We start with an 83-residue minibinder whose four strands lie across its target, with a helix reaching the end of the target chain. The target is an AMP-binding enzyme C-terminal domain-containing protein from an unclassified Anabaena, possibly just one domain of it. Every structure and binding effect here is computed rather than measured.

The target reads: MQLDHHSQVLVTSLNQSFAYQEIEVAIRSSLTVDDCVVIERQTEQGKPELVAYIVPSGLFAPEQLLSHLQTILPRELMPTVFVPISTIPLTDAI

And the starting design: SSYIFYNRIVRAGGREAVLNVSIYTRRRDGEVRSSQRVLFPEGNPNLPRFYFRLRTDLSDEELEREARRIADEIAARYGLEIV

The predicted pose of the binder on its target:
């Protein structure tokens, strides 16, 4: 992984927001997941909540995924909602 | 299954943010993809995310150069000022 000094300073000050890309890496390390995207939403109380949209490798297995993630993610970074989806489509050319 | 992260500091409408390019390999079929997003300090409103397929025969060094190229191209195309 390559980071310059300006990126490191900004990432440090943005810690909560930027850690979410590491959550996607952790999710993709599960054998039950082909692909994923993590988004932040707010609860009714205004607190951030993490939703993981999962492309399952086979049957949707959120309990197995949660068990896997609990061994590698800090509790603060654990998604609270897992939603199965069929695919993440490619973007048209830029 | 390697991941490469490349971050650029950008300005979008006078606010500083990070343009992130992440490159990963899908487990099932080995497809290499890049995922791009802009990360703001106060949170990430529903901004567009971009997903592109990359060649599967690139070395890690070539993938890092590709990430830099993609970040520069996105910044230029969408008027993000590189700091």
């Amino acid at each position: 992984m390559q980071l310059d000094h300006h990126s490191q300073v900004l990432v440090t000050s943005l810690n909560q927001s930027f850690a979410y890309q590491e959550i996607e890496v952790a999710i993709r390390s599960s054998l039950t997941v082909d692909d994923c995207v993590v988004i932040e939403r707010q609860t009714e109380q205004g607190k951030p909540e993490l939703v993981a949209y999962i492309v399952p490798s086979g049957l949707f297995a959120p309990e197995q995924l949660l068990s896997h993630l609990q061994t590698i993610l800090p509790r603060e970074l654990m998604p609270t909602v897992f939603v199965p989806i069929s695919t993440i489509p490619l973007t048209d050319a830029i | 299954s390697s991941y490469i992260f490349y971050n650029r500091i950008v300005r979008a409408g006078g606010r500083e943010a990070v343009l992130n390019v992440s490159i990963y390999t899908r487990r099932r079929d080995g497809e290499v993809r890049s995922s791009q997003r802009v990360l703001f300090p106060e949170g990430n409103p529903n901004l567009p995310r971009f997903y592109f397929r990359l060649r599967t025969d690139l070395s890690d060094e070539e993938l890092e150069r590709e990430a830099r190229r993609i970040a520069d191209e996105i910044a230029a195309r969408y008027g993000l000022e590189i700091v």

The binder's Tyr3 and Phe5 rest on a target helix around Val25. Its Arg37 and Arg49 form salt bridges with the target's Glu24, while its Arg28 and Arg33 pair with the target's Asp34 and Asp35. Its fourth strand runs alongside the target's tail, from Ile88 to Ile94. This is our first baseline, meaning the best design so far, against which each mutant is judged.

Due to F52Y, the interaction is predicted to be severely undermined. The binder's Phe52, on the fourth strand, lies against the target's Thr91 and Ile94, and with tyrosine there the binder cannot be placed reliably. The only addition is a hydroxyl, so this spot may need a wholly nonpolar ring.

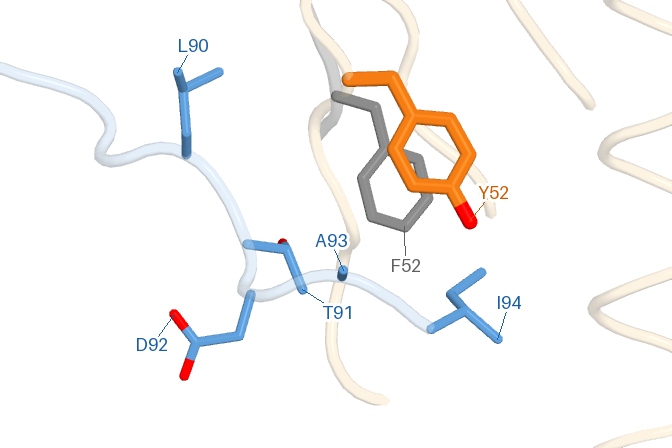
F52Y on the earlier pose, near target Thr91 and Ile94, with the old side chain gray, the new one orange and target residues blue. Only one of the repeated predictions is pictured each time, with dashes for its possible hydrogen bonds; the description keeps to bonds found in a majority of the models.

Our note on R49I is that it seems to help predicted binding. This binder loop position gives up its salt bridge to the target's Glu24, and the isoleucine only grazes Val37, Ile39 and Thr91. But the binder's Arg37 gains a hydrogen bond to the target's Val38 backbone, and its Leu39 and Tyr51 meet the target's Tyr20 and Val37. A compact hydrophobic residue may let its neighbors settle closer. This becomes the baseline.

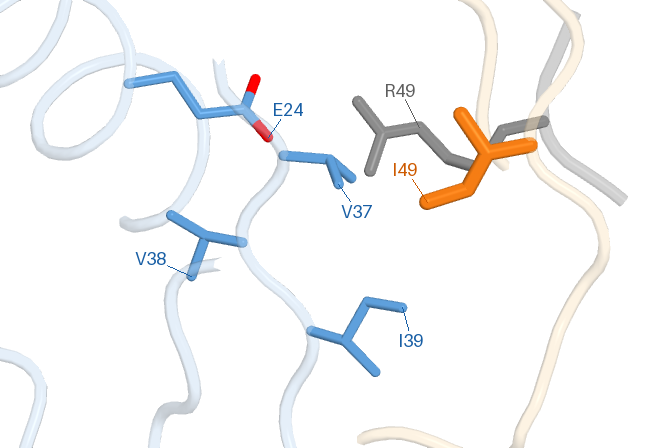
R49I beside target Glu24, Val37, Val38 and Ile39.

It is F40S that we evaluate next, and the mutant is modelled as a far looser binder than the baseline. The binder's Phe40 sits in a loop with no steady target contact, yet serine leaves no dependable pose. The contacts don't explain this; perhaps the ring supports the binder's own fold.

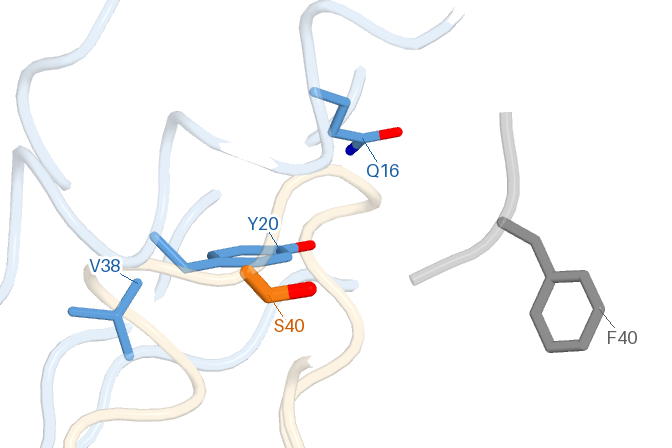
F40S on the earlier pose, near target Gln16, Tyr20 and Val38.

R26K+R53Y appears, in the prediction, highly detrimental to binding. In the baseline, the binder's Arg26 on strand two touches the target's Asp35, and its Arg53 on strand four touches Leu90. Lysine keeps the charge with less reach, while tyrosine trades charge for a rigid ring. No convincing complex emerges, and we cannot separate the two effects.

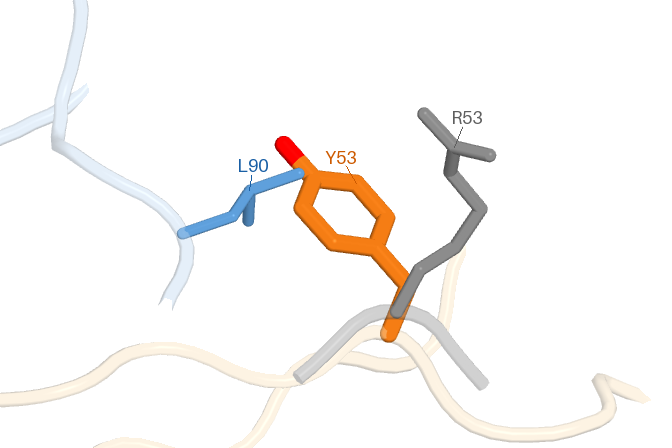
R53Y beside target Leu90.

We can label R33T+Y51Q as probably a much worse binder, by computation. On strand three, the binder's Arg33 pairs with the target's Asp35 and hydrogen-bonds to the Ile88 backbone. The binder's Tyr51 covers the target's Val37, Ile88 and Leu90 and joins backbones with Thr91. Smaller polar residues may cover that hydrophobic patch poorly, but the mutant's placement is too uncertain to tell.

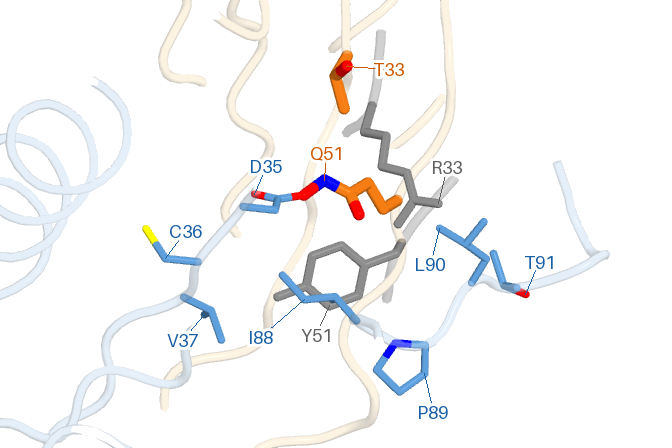
R33T+Y51Q among target Asp35, Val37, Ile88, Leu90 and Thr91.

Per the model, L39V+L47F probably boosts affinity for the target. The binder's Leu39, on strand three, touches the target's Ser17 and Tyr20. Valine keeps both, adds Ser13 and Gln16, and makes a backbone hydrogen bond to Ser13. A shorter residue that favors strands may fit more snugly. Binder loop position 47 has no lasting target contact before or after, though it could contribute indirectly. Both mutations enter the baseline.

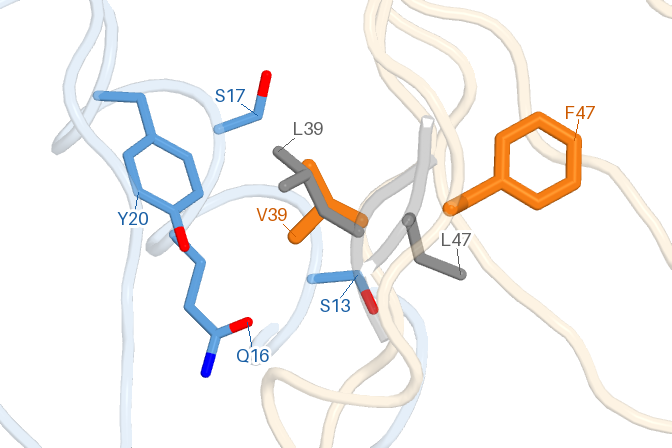
L39V+L47F with target Ser13, Gln16, Ser17 and Tyr20.

With R33Y+F40I+F50I, the modelled interaction is badly weakened. The binder's position 33 loses the charge that pairs with the target's Asp35. Two binder rings also go: Phe40, now brushing the target's Ser13 and Gln16, and Phe50, resting on Thr91. There is no trustworthy pose, and any of the three could be responsible.

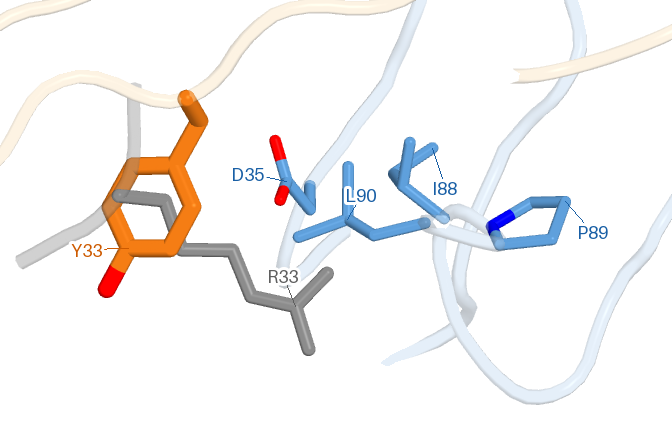
R33Y near target Asp35, Ile88 and Leu90.

The comment on E31R+V39R+F52I is that it seems to hurt predicted binding greatly. The binder's Glu31 only skims the target's Leu90, but its Val39 nestles among Ser13, Gln16, Ser17 and Tyr20, where a long arginine might crowd. Isoleucine also removes the binder's ring from the target's Thr91 and Ile94. These remain guesses, since the mutant finds no clear docking position.

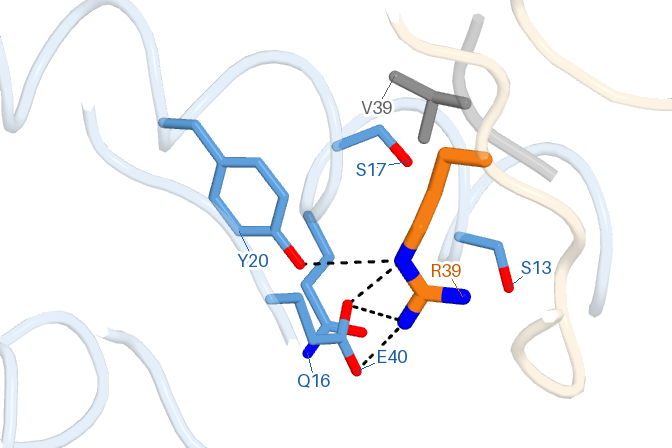
V39R among target Ser13, Gln16, Ser17, Tyr20 and Glu40.

Now it is R26N+Y51F+E73R under evaluation, and we get a predicted looser binder than the baseline. The binder's Phe51 keeps the tyrosine's contacts, and Arg73 on its helix gains a hydrogen bond to the target's Ile94 backbone. However, the target's Asp35 loses both a salt bridge from binder position 26 and a hydrogen bond from the binder's Tyr24. Taking partners from that carboxylate plausibly outweighs the gains.

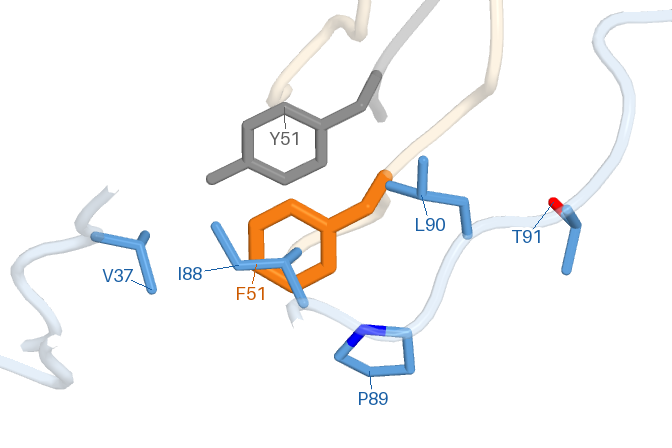
Y51F against target Val37, Ile88, Leu90 and Thr91.

S2R appears inconsequential for computed binding. Neither side chain, near the binder's amino terminus, holds a contact with the target. The salt bridge from the binder's Arg26 to the target's Asp35 drops out, suggesting that this pairing alone is not decisive. The baseline stays.

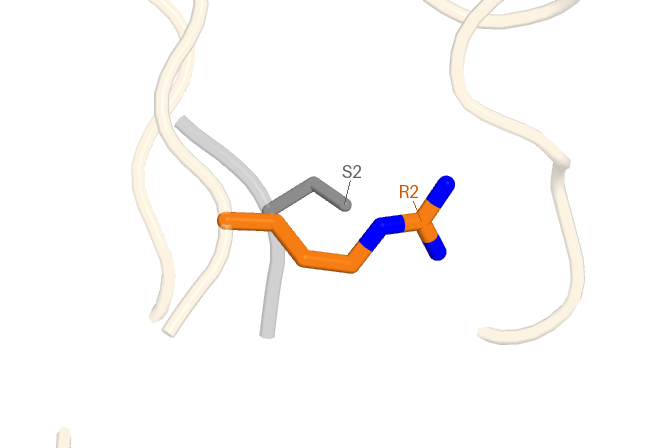
S2R, with no target residue close enough to draw.

R27L goes down as probably a far worse binder in the model. From a loop, the binder's Arg27 hydrogen-bonds to the target backbone at Arg28, Ser30 and Val33, and leans on Leu31. Leucine's side chain cannot donate hydrogen bonds, and the mutant has no well-defined pose. This single mutation points to the arginine as an anchor.

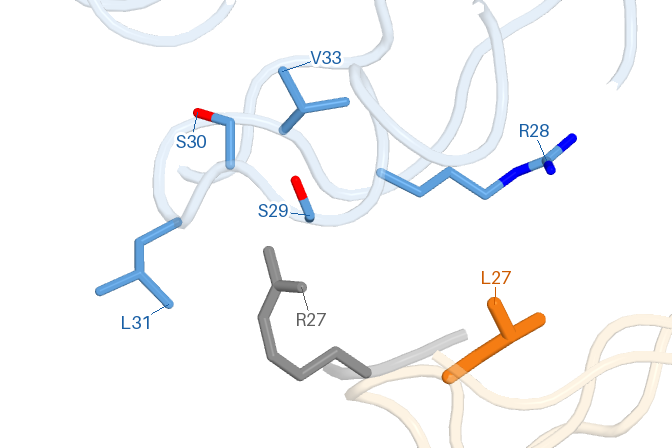
R27L on the earlier pose, near target Arg28, Ser30, Leu31 and Val33.

According to the model, S2R+R8V+R33M probably raises affinity. The binder's Met33 surrenders the arginine's bonds to the target's Asp35 and Ile88, and only brushes Asp35 and Leu90. Its Val8, on strand one, just reaches the target's Leu10, while its Arg2 remains unengaged. The pose shifts, bringing the binder's Tyr3 into a hydrogen bond with the target's Arg28, and its Phe5 onto Val25. That reseating may be the benefit, though no single mutation can claim it. All three join the baseline.

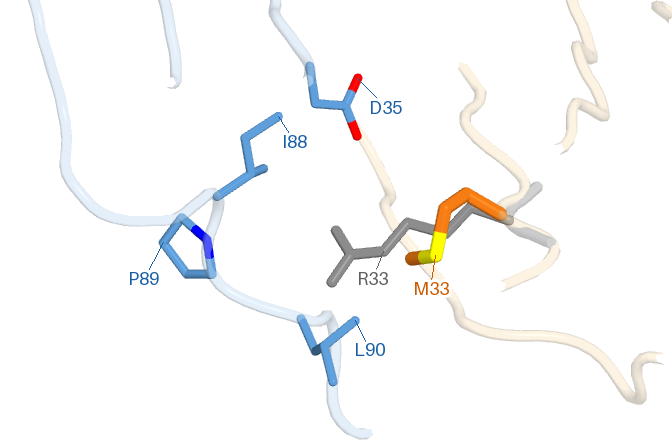
R33M near target Asp35, Ile88 and Leu90.

Owing to Y3D+R37Q+F50Y, the interaction is expected to weaken. The binder's Asp3 forms a salt bridge with the target's Arg28 but leaves Val25. Its Gln37 still bonds to the target's Val38 backbone, but loses the Glu24 salt bridge and the Tyr20 contact. Its Tyr50 stays on the target's Ile94 as the pose moves. The new charge pair apparently fails to repay those losses.

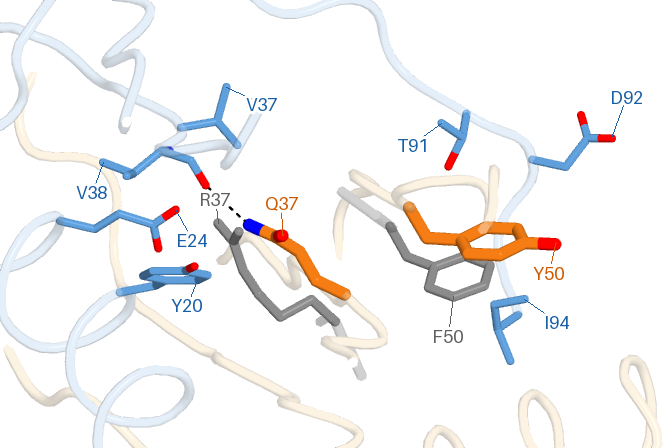
R37Q+F50Y with target Tyr20, Glu24, Val38 and Ile94.

Our remark on F5Y+R53M+I74V is that it seems to hurt modelled binding badly. The binder's Tyr5 still meets the target's Gln21 and Val25, its Met53 sits more fully on Leu90, and its shorter Val74 scarcely reaches Ile94. These local changes hardly explain so large a drop. The binder also shifts, costing its Tyr3 and Asn20 their hydrogen bonds to the target's Arg28 and Ser17, which may matter more.

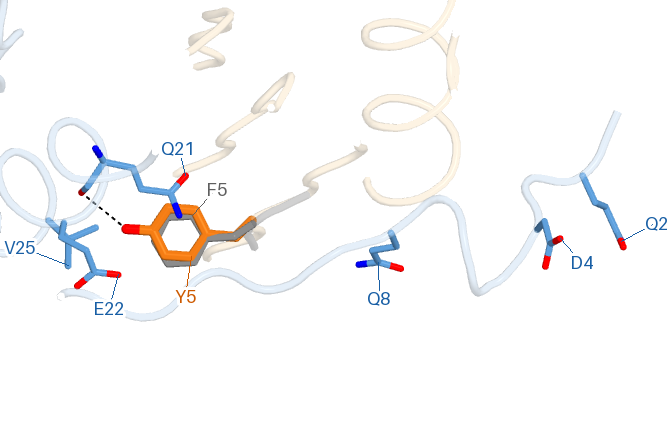
F5Y near target Gln21, Glu22 and Val25.

Here it is N7Q+R28I+F50W that we assess, and the prediction is a much looser binder than the baseline. On strand one, the binder's Asn7 touches the target's Phe18 and hydrogen-bonds to Gln21; the longer glutamine merely grazes Leu10. The binder's Ile28 stays beside the target's Asp34 but cannot pair with its charge, and its Trp50 remains on Ile94. The pose moves, and the lost polar interactions are plausible causes.

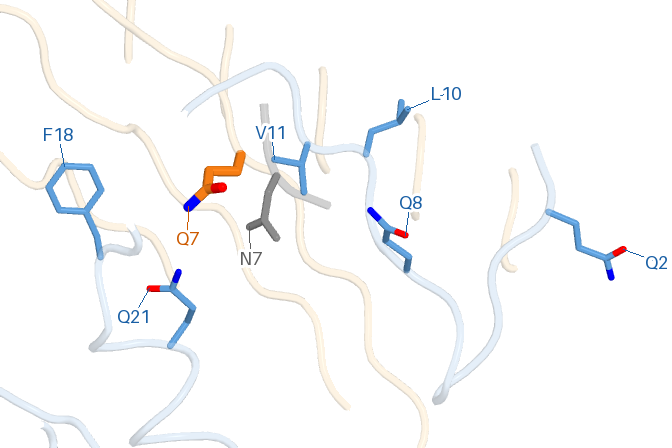
N7Q near target Leu10, Phe18 and Gln21.

Y3H+I4F+Y24F appears strongly detrimental to predicted binding. The binder's His3 keeps the target's Val25 but drops the hydrogen bond to Arg28. On strand two, the binder's Phe24 lacks tyrosine's hydroxyl and loses its bonds to the target's Arg28 and Asp35. Binder position 4 makes no steady contact either way. The pose shifts again, suggesting that rings alone hold this charged patch poorly.

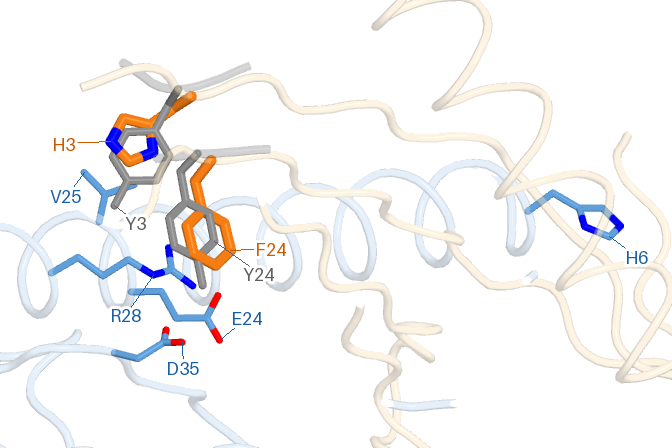
Y3H+Y24F with target Val25, Arg28 and Asp35.

So the best design carries S2R+R8V+R33M+L39V+L47F+R49I. It is predicted to bind far better than the start, with a confidently modelled interface.

Its sequence is: SRYIFYNVIVRAGGREAVLNVSIYTRRRDGEVMSSQRVVFPEGNPNFPIFYFRLRTDLSDEELEREARRIADEIAARYGLEIV

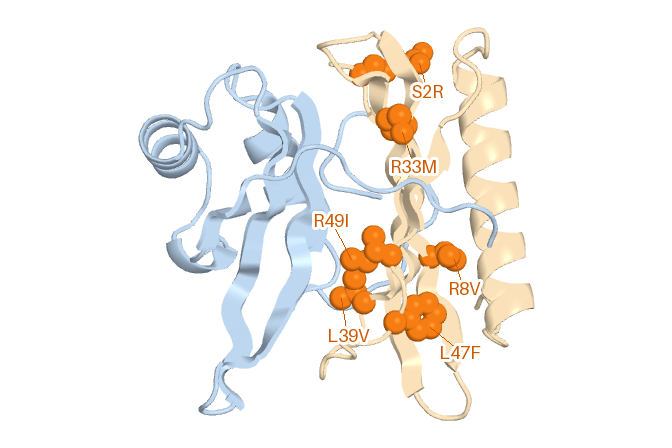
The final complex, with the target pale blue, the binder pale orange and side chains that differ from the start as orange spheres.

What does this target want? Around its Arg28, Asp34 and Asp35, the predictions favor hydrogen-bond donors: above all the binder's Arg27 reaching the target backbone, supported by the binder's Tyr3, Tyr24 and Arg28. Along the target helix, they favor the binder's Asn7 and Asn20 at Gln21, its Arg37 at Glu24 and its Phe5 on Val25. Compact hydrophobic residues suit binder positions 39 and 49. The target's tail is covered by the binder's aromatic rings at 50 through 52, helped by Ile74 and Arg77 from the binder's helix.

Much of that rests on combined mutations. The clearest things to avoid in the binder are a hydroxyl on Phe52, leucine for Arg27 and serine for Phe40, despite that ring's slight contact with the target. Nor do the predictions favor keeping every salt bridge: those from binder positions 33 and 49 both disappear in designs expected to bind better.